Side-chain replacements in a nanobody directed at the LexA repressor

A tryptophan in a loop, with a glutamate beside it, was the most distinctive residue of the site examined on the LexA repressor from Eubacteriales. All structures and binding effects described here were predicted by computation, and none was measured.

Target sequence: MSELLNDKQKRVLDFLRRRSQSGIPPTVREICRETGIKSTSSVHAVLLKLNQMGYISKDDKASRSIRLEGAVTAESVPVLGVVTAGIPILAVENIEEYIPVEMSLARDKELFALRVRGDSMIDAAILDGDYVICEQTEWVRSGEIVVALMEDEATVKRYVNRDGVIALMPENDAYEPIYPESLQILGRVVALYRKM

Starting nanobody (VHH) sequence: EVQLVESGGGLVKPGGSLRLSCAASGFTISSKITAWFRQAPGKEREFVSAISRSGSTAYADSVKGRFTISRDNAKNSLYLQMNSLRAEDTAVYYCAAETNPGAADTDEANFGYWGQGTLVTVSS

This is the structural model for those sequences.
């Protein structure tokens, strides 16, 4: 297979290789900006050619999913701002930003993230300003840290079920357990993302 | 009165398949979390699989990929398709339903309605 690439093809491929370290697939506009190619149609043509030559592939389910052949990729996890009962958690208007996680964490799961506000979980090392990475699931086991929707607000607590009595436990002695009359589990915490 | 009646158990060779059924009465199958539990001789009853009110599913690690839970709202029935059966799957299988609506929690204590069980034996 020919290894000869023209200048535009080289610039795009080099950018894709640099970007692959983050695991977040770039948009066509990001490619335009970062490579100096002014036309999105030119970038589309370059991507088509690189795909034809075997340097990249595209996922037909995600318009932004461009993968280098042989690269390890990451999953983009949406950070949600507002969570409302009865509305799909991943509705576009709820998404504020994205953070990358490795594919092994995201395998066979739908993930979302929330920014932690407050200090009710400090004894579990979850601090104000942290992001909790959550598996979207309604399933929960006693002892898991969960995101629950209570009175139209999402909260991060430890779910405890003792002989059928449900409590949401803070991890801070300054706070009291919550015994909810109604409870909707939005997900369970599987990881923590903290920028220092 | 809430009742659950299992059927479909029997003797099967390793690698074989069985489909268990659970006929529910006294409630609409989709109004409660429903589940399969099993108890092998000399062992504690353990969780196998569950389906939530919204239709999402959960599986014990030991059966994931081999067993499939489903329900049929028209027949008011819960099913467990068991494939690639192994000797360690030998047990009495119970259909169960949650007592009170709450979090989707597979802890046995959340299930107050139980069938009588159906025996599955996996043996050459």
């Amino acid at each position: 297979m020919s290894e000869l690439l023209n200048d535009k093809q080289k610039r795009v491929l080099d950018f894709l290789r640099r970007r692959s370290q983050s695991g977040i697939p770039p948009t066509v506009r990001e490619i335009c900006r970062e490579t100096g190619i002014k036309s999105t149609s030119s970038v589309h043509a370059v991507l088509l050619k690189l795909n034809q030559m075997g340097y990249i592939s595209k996922d037909d389910k995600a318009s932004r999913s461009i993968r280098l052949e042989g690269a390890v990729t990451a999953e983009s996890v949406p950070v949600l701002g507002v969570v409302t009962a009865g509305i799909p958690i991943l509705a576009v208007e709820n998404i504020e930003e994205y953070i990358p996680v490795e594919m092994s964490l995201a395998r066979d799961k739908e993930l979302f993230a929330l920014r932690v506000r407050g200090d009710s979980m400090i004894d579990a090392a979850i601090l104000d300003g942290d992001y909790v990475i959550c598996e979207q699931t309604e399933w929960v086991r006693s002892g898991e840290i969960v995101v629950a929707l209570m009175e139209d607000e999402a909260t991060v607590k430890r779910y405890v079920n003792r002989d059928g009595v449900i409590a949401l436990m803070p991890e801070n002695d300054a706070y009291e357990p919550i015994y909810p009359e109604s409870l909707q589990i939005l997900g369970r915490v599987v990881a923590l993302y903290r920028k220092m | 009165e809430v009742q659950l009646v299992e059927s479909g158990g029997g003797l099967v060779k390793p690698g074989g398949s069985l489909r268990l059924s659970c006929a529910a009465s006294g409630f609409t199958i989709s109004s409660k979390i429903t589940a399969w539990f099993r108890q092998a001789p000399g062992k504690e009853r353990e969780f196998v699989s569950a389906i939530s009110r919204s239709g999402s599913t959960a599986y014990a690690d030991s059966v994931k990929g081999r067993f499939t839970i489903s329900r049929d709202n028209a027949k008011n029935s819960l099913y467990l398709q068991m494939n690639s059966l192994r000797a360690e799957d030998t047990a009495v299988y119970y259909c169960a339903a949650e007592t009170n609506p709450g979090a989707a929690d597979t802890d046995e204590a959340n299930f107050g309605y139980w069938g009588q069980g159906t025996l599955v034996t996996v043996s050459s």

Residues were numbered sequentially along each chain, not by an antibody scheme. In the starting model, target W139 lay against the binder's I33 from CDR1, A50, S52 and A58 from CDR2, and T106 from CDR3. Binder S52, S54 and S56 made hydrogen bonds to target E138. In CDR3, A104 paired its backbone with that of target V140, D105 hydrogen-bonded to target Y159 and N161, and N110 also bonded to N161. Each candidate carried binder replacements made on the working design, meaning the best so far, and was compared with it.

1. The replacement A58→L in CDR2 was predicted to be neutral. Leucine rested against target W139 as alanine had, so the extra hydrocarbon apparently fitted without adding much. Elsewhere, binder A103 reached target I185, while the backbone of binder T57 lost its hydrogen bond to W139. The starting nanobody remained the working design.

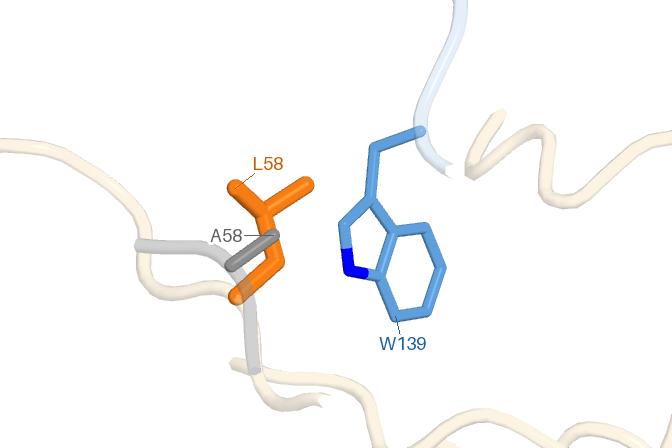
A58→L beside target W139, with the old side chain in gray, the new one in orange and the target in blue. Each close-up shows one of several predicted models, with close polar atoms joined by dashes; the description keeps to bonds found in a majority of the models.

2. Combining S52→R in CDR2 with D107→E in CDR3 was predicted to be strongly deleterious. Serine had bonded to target E138 and lain against W139, whereas aspartate had only grazed target N161. The candidate could not be placed reliably on the target and was dropped. Arginine may have been too long for the serine's place despite a charge complementary to E138, but the two effects could not be separated.

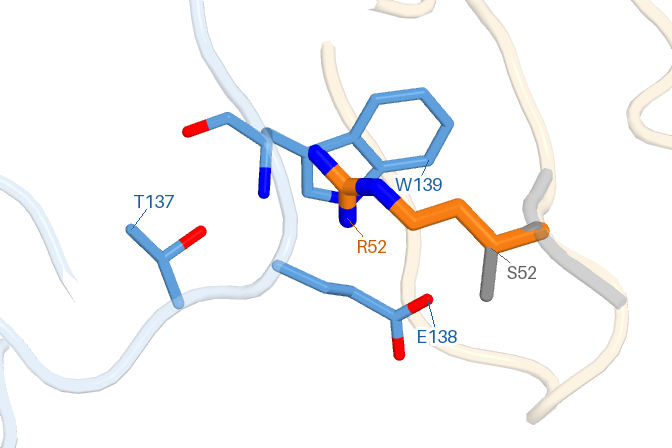
S52→R near target T137, E138 and W139, with the candidate superimposed on the earlier design's pose.

3. The candidate carrying S54→Q in CDR2 and A103→W in CDR3 was predicted to be strongly deleterious. In the working design, S54 hydrogen-bonded to target E138 and A103 touched target Y159. No trustworthy arrangement emerged for the new complex. A longer polar group might have missed the glutamate, or the indole might have crowded CDR3, and neither replacement was kept.

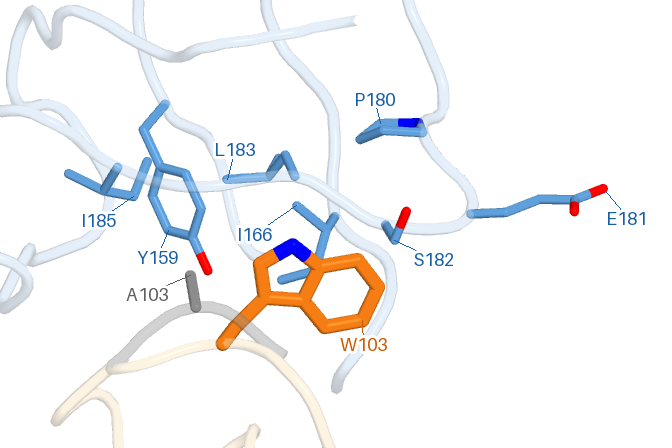
A103→W among target Y159, I166, P180 to L183, and I185.

4. Made alone, S52→D was predicted to be strongly deleterious. The model gave no dependable binding geometry, so the aspartate's contacts were unknown. A plausible cause was repulsion, since a hydroxyl able to donate a hydrogen bond to target E138 had become a carboxylate of the same charge as that glutamate. Serine stayed.

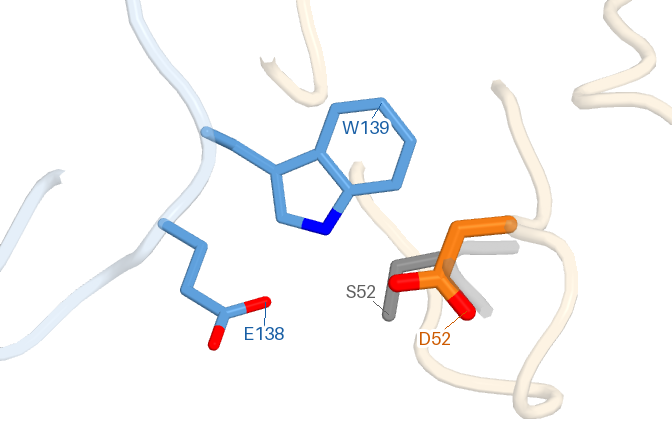
S52→D with target E138 and W139.

5. In CDR3, T106→V was predicted to be strongly beneficial. Both residues lay against target W139, but valine has a methyl where threonine has a hydroxyl, which probably suited the indole better at nearly the same size. Nearby contacts shifted too. Binder N100 gained a hydrogen bond to the backbone of target G164, and binder A103 moved from target Y159 to I166. Binder A104 gave up its packing against target E138 and W139 and bonded through its backbone to Y159. This candidate became the working design.

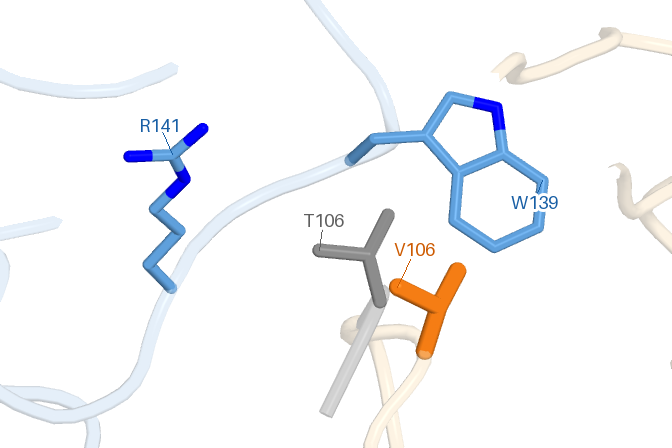
T106→V with target W139 and R141.

6. Together, A58→Y in CDR2 and P101→T in CDR3 were predicted to be strongly deleterious. Tyrosine kept the contact with target W139 and added a hydrogen bond to target R141. Proline had brushed target E181, S182 and L183, whereas threonine brushed I166. Binder A103 and A104 reverted to their earlier packing, and the backbone bond to target Y159 disappeared. Losing proline's rigidity may have unsettled CDR3, although the tyrosine could also have contributed. The pair was discarded.

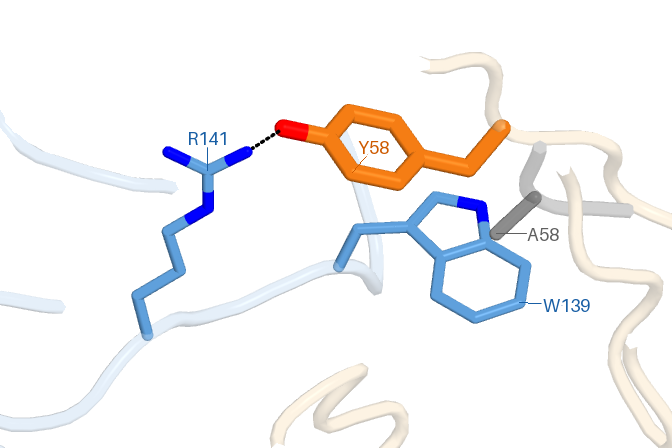
A58→Y with target W139 and R141.

7. The prediction for S52→Y was deleterious. Tyrosine lay against target E138 and W139 and reached the backbone of target L183 with a hydrogen bond, but the serine's bond to E138 was gone. Binder S56 gained bonds to E138 and W139, while binder A103 left target I166. The new contacts apparently did not make up for a small donor beside the glutamate, and serine was retained.

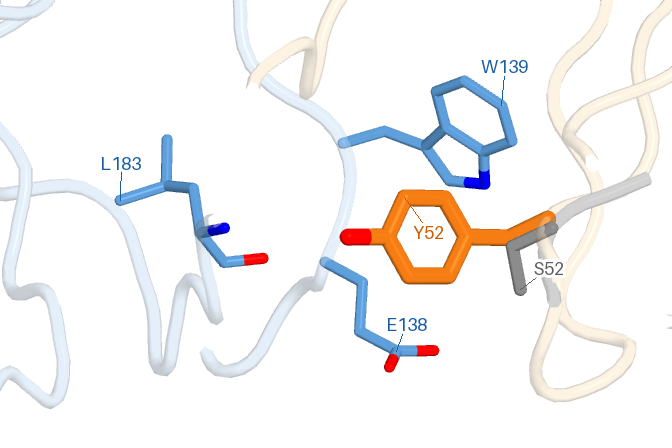
S52→Y with target E138, W139 and L183.

8. Introducing an aromatic ring through A58→F was predicted to be neutral. Phenylalanine met target W139 just as alanine did, and no other contact changed. The position evidently had room for a ring but drew no advantage from it, so the working design stood.

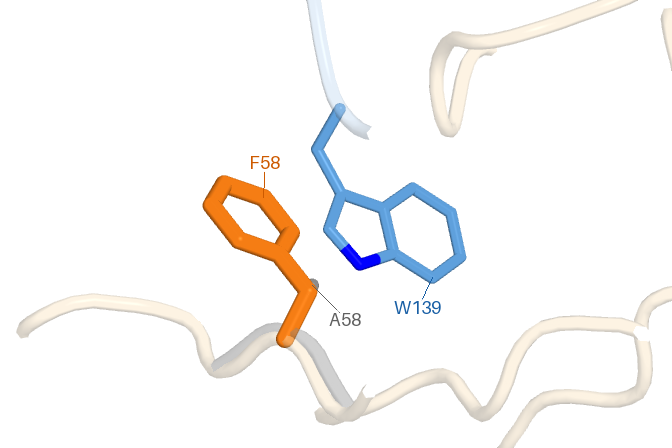
A58→F beside target W139.

9. The acidic replacement A58→E was predicted to be neutral. Glutamate maintained the contact with target W139, perhaps through its methylene groups, and the backbone of binder S56 gained a hydrogen bond to that tryptophan. Tolerance of both charge and bulk suggested that position 58 was partly open to solvent. Alanine was kept.

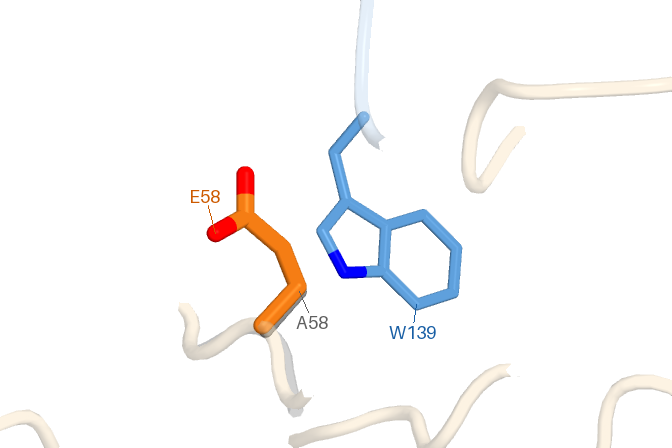
A58→E beside target W139.

10. Adding a hydroxyl in CDR2 through A50→S was predicted to be strongly deleterious. Serine still touched target W139 and the other contacts were unchanged, so they did not explain the result. One possibility was the cost of burying a polar group beside the indole without a hydrogen-bonding partner. The replacement was not adopted.

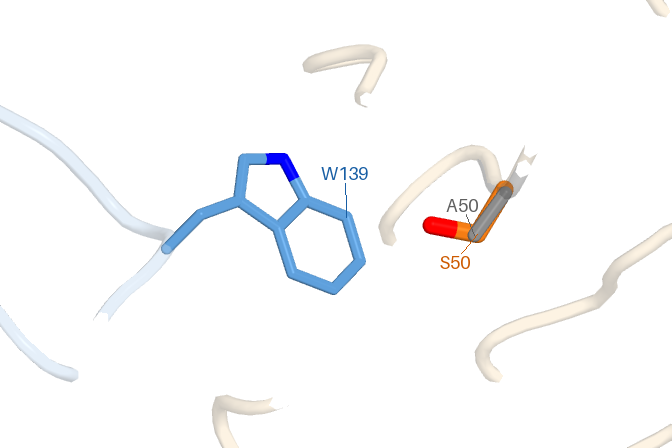
A50→S beside target W139.

11. The pairing of T57→P in CDR2 with G102→A in CDR3 was predicted to be beneficial. Glycine had only skimmed the target, whereas alanine settled against target I166, P180 and S182, and binder P101 now also rested on S182. Proline 57 lacked the threonine's backbone hydrogen bond to target W139 and scarcely met that residue. Binder S56 bonded to W139 through its backbone instead of its side chain, and binder A103 loosened from I166. The added methyl may have filled a shallow hollow, and either replacement could have stiffened its loop, but neither was tested alone. Both joined V106 in the working design.

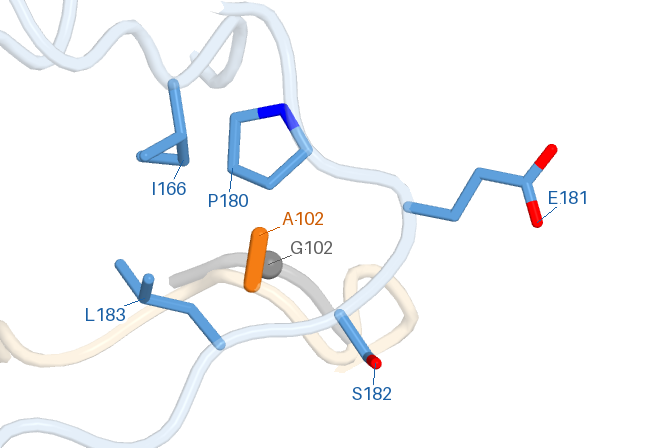
G102→A with target I166 and P180 to L183.

12. A neutral effect was predicted for A103→L in CDR3. Alanine had been in marginal contact with target Y159 and I166, and leucine made fuller contact with I166. Binder D107 came against target N161, and the hydrogen bond to the backbone of target G164 passed from binder N100 to N110. These changes seemed to rearrange the interface without improving it, and the working design was left as it was.

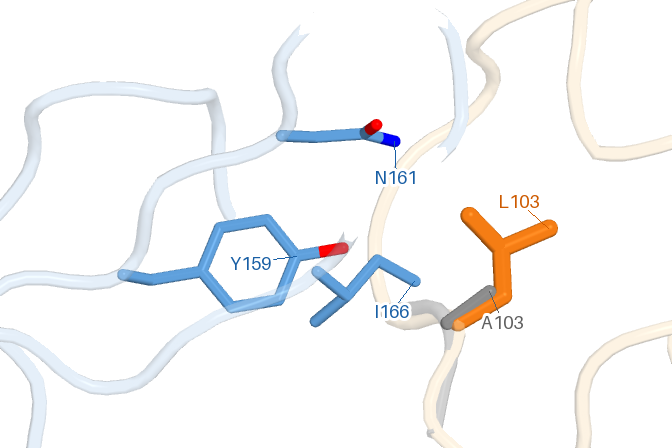
A103→L with target Y159, N161 and I166.

13. When I33→V in CDR1 accompanied A50→L in CDR2, the result was predicted to be deleterious. Both new side chains still met target W139, but that residue lost its contact with binder V106 and its hydrogen bond with the backbone of binder S56. Shrinking one neighbour of the indole while enlarging another probably disturbed the fit around it, although the share of each was unknown. Neither was carried forward.

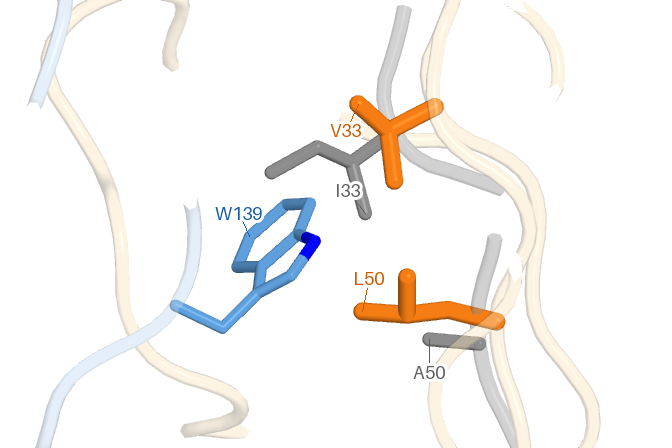
I33→V and A50→L around target W139.

14. With N100→L in CDR3 as its partner, I33→V was predicted to be strongly deleterious. Valine stayed against target W139, but leucine could not reproduce the asparagine's hydrogen bond to the backbone of target G164 and found no lasting contact. Binder P101 lost its packing against target S182 and its backbone pairing with L183, and binder A102 left target I166. Some earlier contacts returned, including binder A103 with target Y159. The losses clustered in CDR3, which pointed to the leucine without excluding the valine. The candidate was set aside.

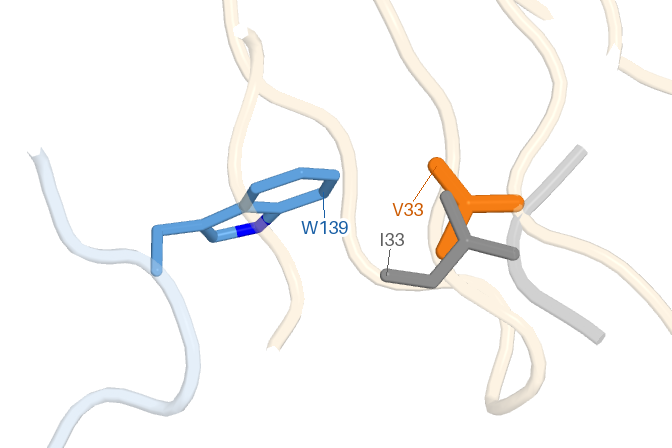
I33→V beside target W139.

15. The CDR3 replacements A103→W and D105→N were jointly predicted to be strongly deleterious. Aspartate had both packed against and hydrogen-bonded to target Y159 and N161, while alanine had made only light contact. The new complex was too uncertain to interpret and was not pursued. An amide may have accepted those bonds less well than a carboxylate, but both candidates containing W103 had lacked a reliable placement, so its bulk was also suspect.

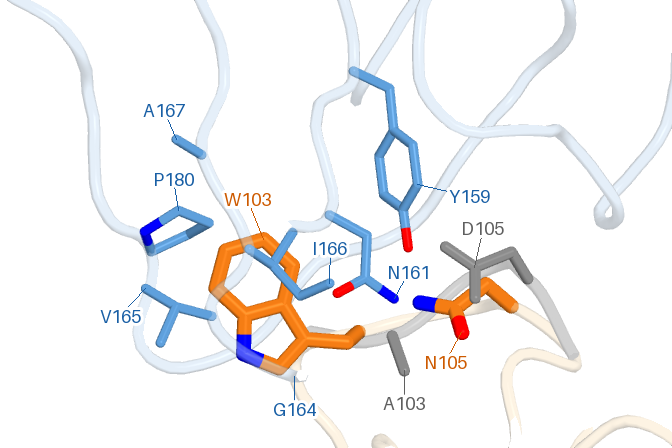
D105→N and A103→W near target Y159, N161, G164 to A167, and P180, with the candidate superimposed on the earlier design's pose.

16. For S54→R in CDR2 with A103→P in CDR3, the prediction was strongly deleterious. Arginine formed a salt bridge with target E138 in place of the serine's hydrogen bond, and proline nestled among target Y159, I166, L183 and I185. Binder A104 returned to target E138 and W139. However, binder N100 lost its bond to target G164, and binder P101 lost its hold on target S182 and L183. Proline may have bent the preceding stretch of CDR3 away, though a cost from arginine could not be excluded. Neither replacement was retained.

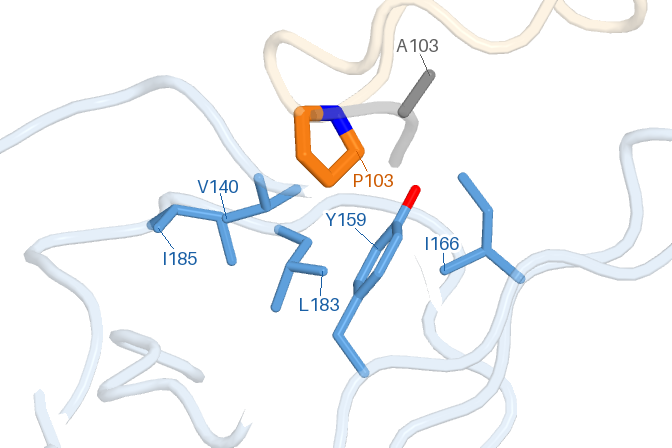
A103→P with target V140, Y159, I166, L183 and I185.

The best design overall was candidate 11, which carried T57→P, G102→A and T106→V. Relative to the start, this combination was predicted to be strongly beneficial, and its interface was modelled with confidence.

Final sequence: EVQLVESGGGLVKPGGSLRLSCAASGFTISSKITAWFRQAPGKEREFVSAISRSGSPAYADSVKGRFTISRDNAKNSLYLQMNSLRAEDTAVYYCAAETNPAAADVDEANFGYWGQGTLVTVSS

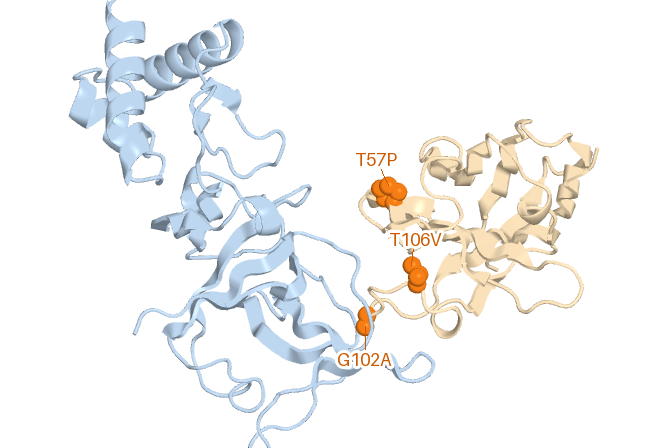
The whole final complex, with the target in pale blue, the binder in pale orange and the side chains from T57→P, G102→A and T106→V as orange spheres.

Taken together, the predictions favored a closely fitted, nonpolar setting for target W139, supplied by binder I33, A50 and V106. Exchanging a hydroxyl for a methyl at 106 helped greatly, and adding a hydroxyl at 50 did the reverse. Binder position 58 was permissive, accepting leucine, phenylalanine or glutamate without gain. Beside target E138, the predictions favored the small hydrogen-bond donors S52 and S54, with the clearest evidence at 52, where aspartate and tyrosine were each deleterious alone.

Along CDR3, the favored design had N100 bonded to the backbone of target G164, D105 to target Y159 and N161, and N110 to N161. Compact binder residues at 101, 102 and 104 lay close against the target, with P101 and A104 pairing backbones with target L183 and V140. Alanine at 102 was favored in company with proline at 57. Replacing binder S54, N100, P101 or D105, or placing tryptophan or proline at 103, was disfavored, although only paired replacements supported these cautions. An added hydrogen bond or salt bridge did not improve predicted binding when the backbone contacts of CDR3 were lost alongside it.